Nanobody design against a ribonuclease P protein

Our target is the protein component of ribonuclease P from Candidatus Curtissbacteria, part of the enzyme that trims precursor tRNAs.

Target sequence: MLPSKSRLKTSFFRSESKKYKKRVWGKNIVLSFEKGSGQLKAGVVVSKKIAALATRRNRIKRMIYESLRGYQDKLNGDLVIIVKEDLADLKKAEVEKILQPLLKKLI

Starting nanobody, numbered sequentially along the chain: EVQLVESGGGVVQPGGSLRLSCVASRIDYDLDWVAWYRQTPGNQRDWLATILIDDTKGYADSVKGRFTVSRDNAKNTVYLQMNSLRPEDTALYYCRDDLYDYWGQGTLVTVSS

Folding the sequences together gives this model.
């Protein structure tokens, strides 16, 4: 699981340059990545519209953060992951299968 | 296929308040990542505030404490509440979907004595 200090803070949204941003649109997940010099910082966005129960939102976030563990050394910058469907009923391995092809497009 | 529409601009005295609104042209379009910008003639657009669909927010230092971004998911609307307005806040204000690069047409805010 990605450590809490590797999770995004509000300062991420101060980006003034678009030329370092890359976006990847998947069926269930959208990635927005701003390449930078620092270690990977990631944030997972799950709205109440996607999953009304907080326990479901937290499960989705946890599975996604766990799937990022192998990318800390492969991605440098800020990553926002926007979840477009309720993934809480999926297993961790299934979430990883959804994410890996999308994350590989960022490397 | 999607157009953002700002509203709520106008003329106010220094120290006054305004609330801007941003809506998408389609009711089924989610405003996942909305940012507010402003522009004065001859200058680049300046980022002011961002709000994500889960209510995560960020602000530029120039407006922190005076401006508040918010959303109403039932109305699919994003707001910018501007308080303690100053003459230097006079500008054309835009909302933008920063995920798909859709801009609104802008709404003018004039702060003058």
């Amino acid at each position: 699981m990605l450590p809490s200090k590797s999770r995004l803070k509000t300062s991420f949204f101060r980006s003034e340059s678009k030329k370092y941003k890359k976006r990847v649109w998947g069926k269930n997940i959208v990635l927005s990545f701003e390449k930078g010099s620092g270690q990977l910082k990631a944030g997972v966005v799950v709205s109440k519209k996607i999953a009304a129960l907080a326990t479901r939102r937290n499960r989705i976030k946890r599975m996604i953060y766990e799937s990022l563990r192998g990318y800390q050394d492969k991605l440098n910058g800020d990553l926002v992951i926007i979840v477009k469907e309720d993934l809480a009923d999926l297993k961790k391995a299934e979430v990883e299968k959804i994410l890996q092809p999308l994350l590989k497009k960022l490397i | 296929e999607v157009q953002l529409v700002e509203s709520g601009g106008g003329v106010v005295q220094p120290g006054g308040s305004l609330r801007l609104s941003c809506v998408a042209s389609r009711i089924d379009y989610d405003l996942d990542w909305v940012a507010w910008y402003r522009q004065t003639p001859g200058n680049q657009r300046d980022w002011l505030a961002t709000i994500l669909i889960d209510d995560t927010k960020g602000y530029a230092d120039s407006v922190k404490g005076r401006f508040t971004v918010s959303r109403d998911n039932a109305k699919n609307t994003v707001y910018l509440q501007m308080n303690s307005l100053r003459p230097e806040d006079t500008a054309l204000y835009y909302c933008r979907d920063d995920l798909y690069d859709y801009w609104g047409q802008g709404t003018l805010v004039t702060v003058s004595s």

The target's site combines helical residues T10, F12 and F13, a strand surface including W25, V30, V45, V80 and I82, and basic residues such as R14, R23, K49 and K84. The nanobody meets it with all three CDR loops and some framework. Every structure and binding outcome here is computed, not measured, and may be mistaken. Each step makes substitutions in the parent, the best design so far.

1. We begin with G58F in CDR2, where the glycine only grazes target T10 and F13. The variant is far less likely to bind, by the model. No reliable pose emerges, so we can only guess that the ring has no room in this setting.

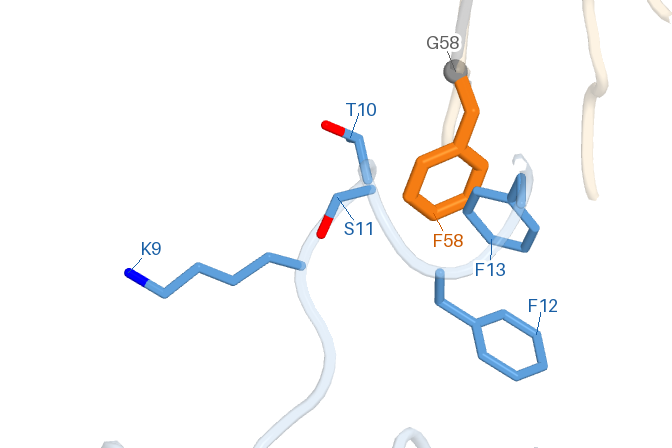
G58F overlaid on the parent's pose near target T10 and F13, with the old side chain gray, the new one orange and target residues blue. Here and below, any dashes link polar atoms that lie close in one sampled model; a bond that most other predictions lack is treated as absent in the text.

2. Next is Y59Q/D98N. In CDR2, Y59 has no lasting target contact; in CDR3, D98 makes a backbone hydrogen bond to target R23. The modelled interface improves, and this becomes the parent. Q59 brushes target F13 and R14, while N98 adds a backbone bond to K21. Binder D30 gains a salt bridge to K84, and binder Y37 and W47 reach E16. The loops may settle better, but we cannot credit either substitution alone.

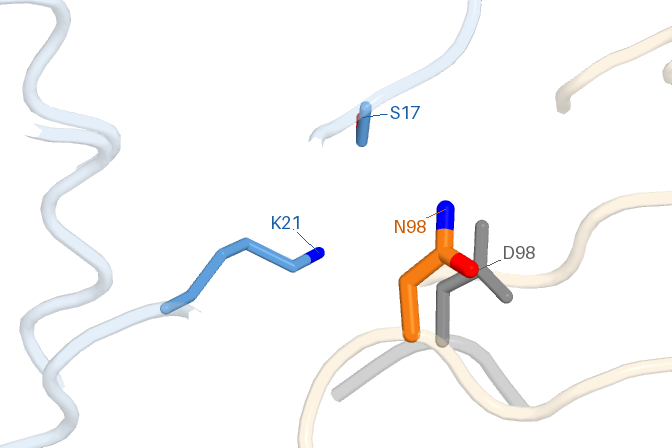
D98N beside target S17 and K21.

3. We return to G58F, with the glycine now just skimming target F13. The modelled interface is about as good as before, and the parent stays. F58 packs against F13, and binder T50 hydrogen-bonds to that residue's backbone, but binder T56 leaves F13 and both E16 contacts go. Gains and losses seem to cancel. Compare step 1: the effect of a substitution depends on its background.

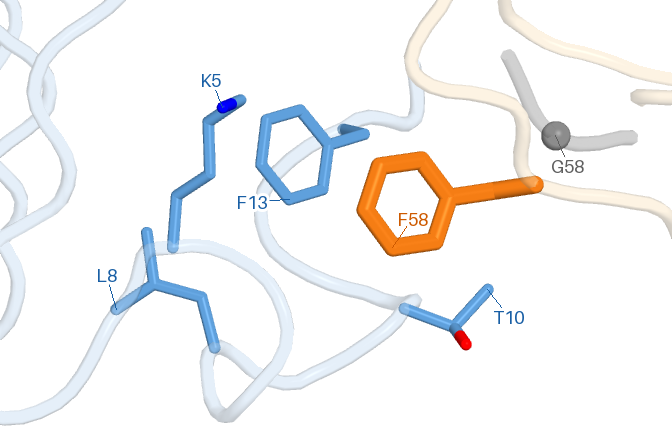
G58F near target T10 and F13.

4. Now take K57P/Y100G. K57 in CDR2 makes no consistent contact, while Y100 in CDR3 packs against and hydrogen-bonds to target W25. The modelled interface deteriorates sharply, leaving no dependable pose. Glycine removes the side chain that covered W25, and proline may distort CDR2; either could be responsible.

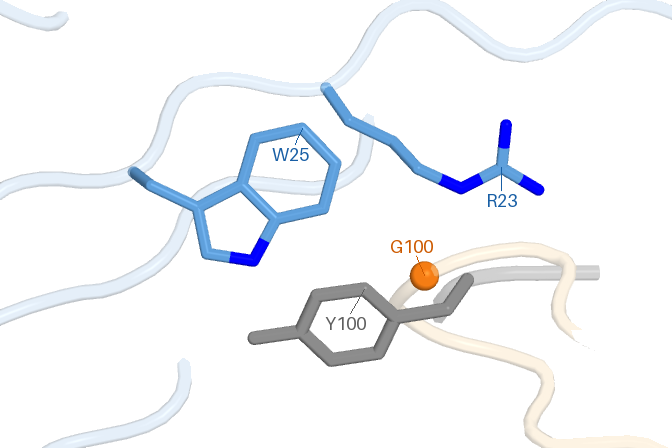
Y100G by target R23 and W25.

5. W33F shrinks a CDR1 ring that rests on target V80. By the model, binding is about as likely, so we keep the parent. The pose shifts and F33 touches target S32, V80 and I82, while the binder loses its D30 bridge to K84 and its contacts with S15 and E16. Apparently either ring suits this mostly nonpolar patch.

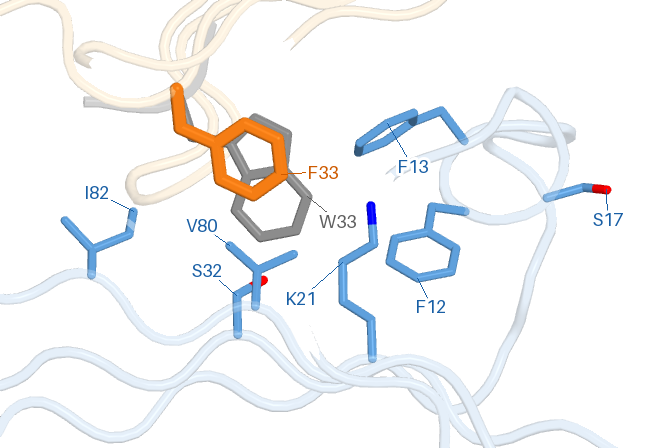
W33F among target residues including S32, V80 and I82.

6. G58F/Y100R changes the glycine that grazes target F13 and the tyrosine that packs on and bonds to W25. This design is more likely to bind, by the model, and we carry it forward. F58 covers target T10 and F13, with the same neighboring gains and losses as in step 3. R100 still lies against W25, now joined by binder L99. Arginine's flat, charged tip can stack on tryptophan, which may help. Since G58F alone was neutral on this parent, the gain seems to need R100, alone or with F58.

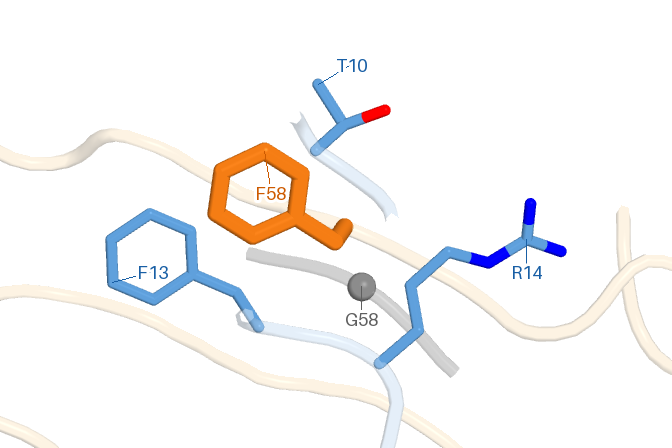
G58F with target T10, F13 and R14.

7. In D32H/R100K, CDR1's D32 starts out touching target I82 and forming a salt bridge with K84, and R100 rests on W25. The model makes binding much less likely. H32 and K100 keep the packing, but both salt bridges to K84 vanish, as does binder D61's to R14. Lost charge pairing is a plausible cause, though lysine may contribute too.

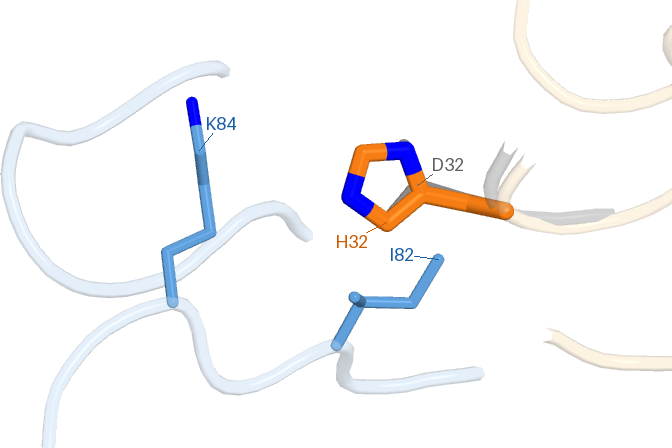
D32H next to target I82 and K84.

8. D32N/D101Q turns two acids into amides: D32, paired with target K84, and CDR3's D101, paired with K21 and R23. We see a large deterioration in the modelled interface. N32 keeps I82 and hydrogen-bonds to K84, while Q101 merely rests against R23. Neutral groups probably cannot replace the attraction of acids to this basic surface.

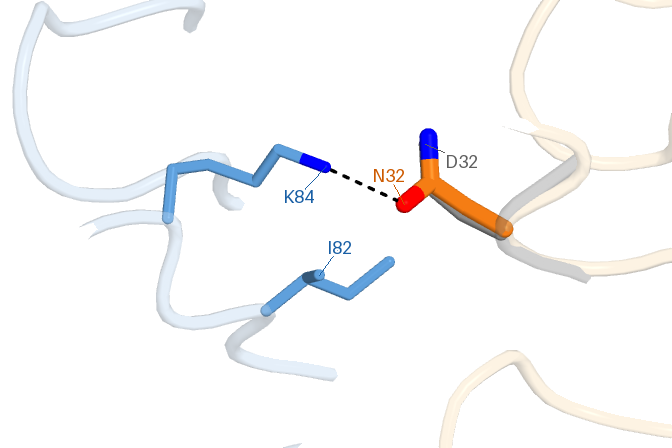
D32N facing target I82 and K84.

9. T56S removes a methyl group from a CDR2 residue with no stable target contact in this parent. Binding becomes more likely, by the model, and this is our new parent. S56 makes no steady contact either, so the contacts do not explain the gain.

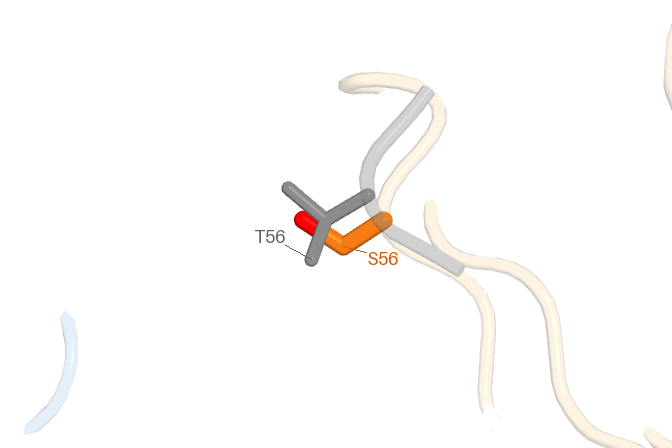
T56S, with no target residue near enough to be drawn.

10. L52V/F58M alters two CDR2 residues that pack against target F13, with F58 also covering T10. The modelled interface deteriorates badly. V52 touches F13 and V45, but M58 leaves F13 for T10, S11 and R14, and binder D61 loses its bridge to R14. Losing the ring against F13 may be the cost, although valine's share is unknown.

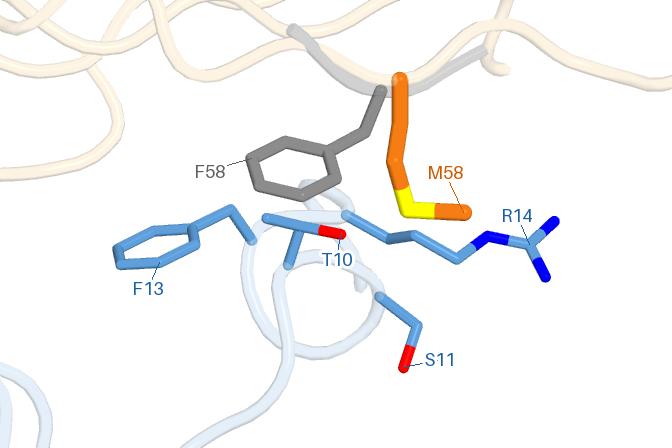
F58M near target T10, S11, F13 and R14.

11. L52G/F58L changes the same two residues around target F13. By the model, this variant is far less likely to bind. It has no trustworthy pose, and presumably too much nonpolar surface has been removed from around the target's ring.

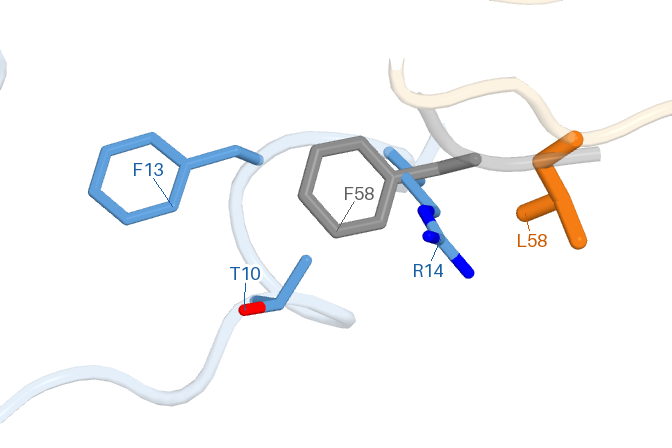
F58L alongside target T10, F13 and R14.

12. F58D puts an acid in place of the ring covering target T10 and F13. The modelled interface deteriorates greatly. D58 gives up that packing and forms a salt bridge with R14. Even on a basic target, a new charge pair seems a poor trade for aromatic packing here.

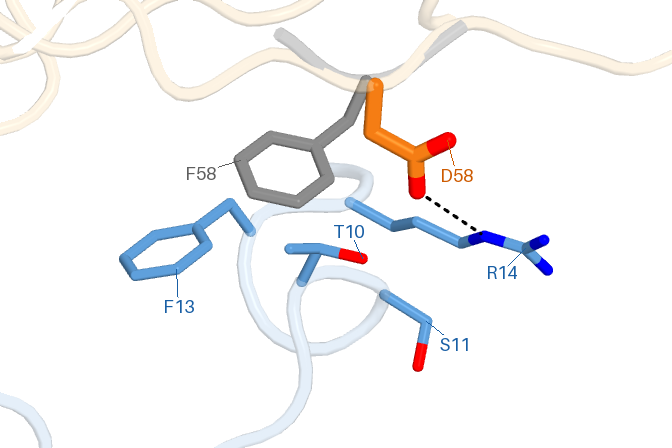
F58D with target T10, S11, F13 and R14.

13. With D32S we change only the acid that touches target I82 and pairs with K84. The variant is less likely to bind, by the model. S32 retains I82 and hydrogen-bonds to K84, much as asparagine did. That points to the negative charge as what matters.

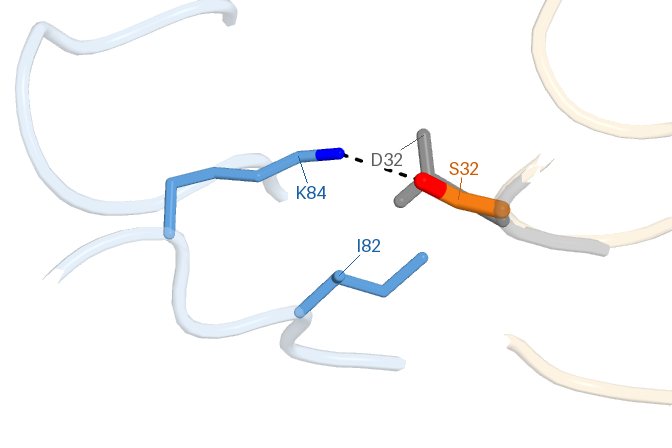
D32S beside target I82 and K84.

14. F58I swaps the ring on target T10 and F13 for a branched, nonpolar side chain. The modelled interface deteriorates, though less than with aspartate. I58 holds F13 but loses T10, and binder R96 comes near the like-charged target K21. Phenylalanine's broad face probably spans this helix better.

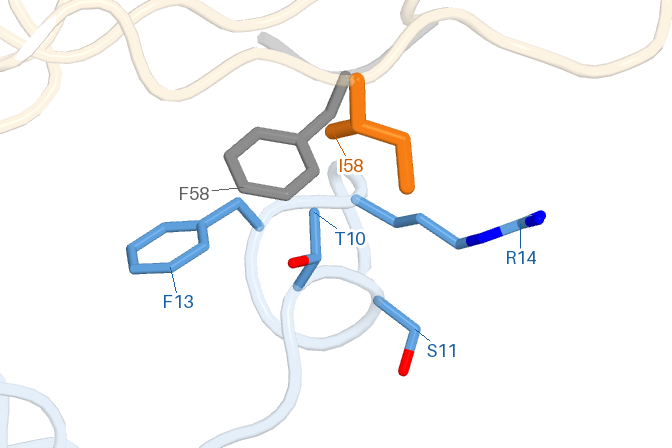
F58I by target T10, S11, F13 and R14.

15. D32E/D54Y lengthens the acid paired with target K84 and enlarges CDR2's D54, which lies against V45. Binding is much less likely, by the model, and no convincing pose is found. Glutamate keeps the charge but may place it poorly, or tyrosine may crowd the surface near V45.

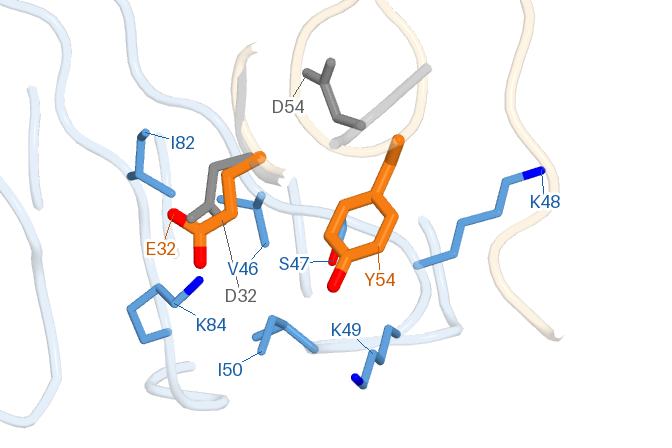
D32E/D54Y overlaid on the parent's pose, near target S47, K49, I82 and K84.

16. D101H replaces the CDR3 acid that forms a salt bridge with target R23. Here the modelled interface deteriorates. H101 touches R23 without pairing charges, like glutamine in step 8, suggesting that contact alone is not enough.

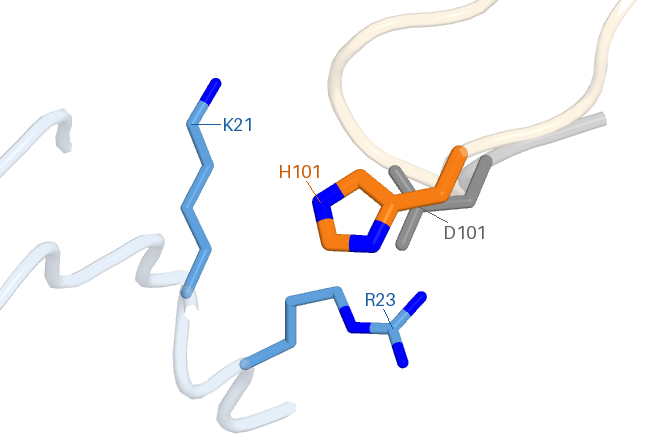
D101H near target K21 and R23.

17. L52W/D54I enlarges the leucine on target F13 and makes the aspartate on V45 nonpolar. The model finds this design far less likely to bind and offers no reliable pose. Tryptophan may be too bulky, or losing the acid may hurt; we cannot separate them.

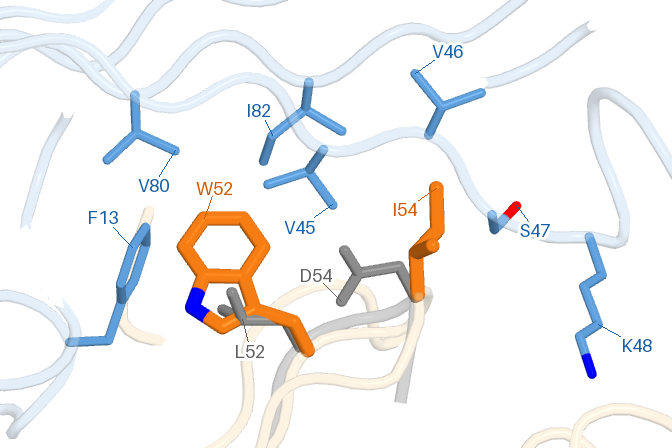
L52W/D54I overlaid on the parent's pose, near target F13, V45 and S47.

The best design is the one from step 9, carrying T56S/G58F/Y59Q/D98N/Y100R. By the model, it is far more likely to bind than the start, and its interface is predicted with confidence.

Final sequence: EVQLVESGGGVVQPGGSLRLSCVASRIDYDLDWVAWYRQTPGNQRDWLATILIDDSKFQADSVKGRFTVSRDNAKNTVYLQMNSLRPEDTALYYCRDNLRDYWGQGTLVTVSS

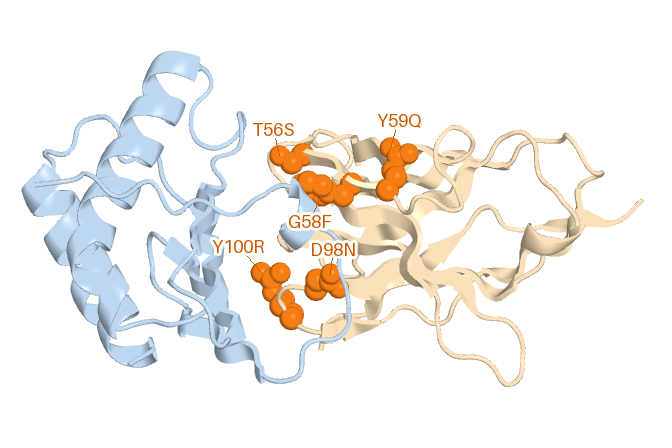
The final complex, with the target pale blue, the binder pale orange and side chains that differ from the start as orange spheres.

So what does this target want? The predictions favor nonpolar packing flanked by acids. Binder L52 and F58 cover target F13, with phenylalanine preferred at 58 once Q59, N98 and R100 are present. An aromatic residue at binder position 33 meets target V80, while L99 and R100 lie against W25. Aspartates at binder positions 32 and 101 pair with target K84 and R23, and D30 and D61 add bridges to K49, K84 and R14. Serine is favored over threonine at 56, for reasons unknown.

The predictions argue against neutralizing D32 or D101, or trading F58 for an acid or an aliphatic side chain. Replacing L52 or D54, or putting glycine or lysine at 100, also looks risky, although those substitutions were only tried alongside others.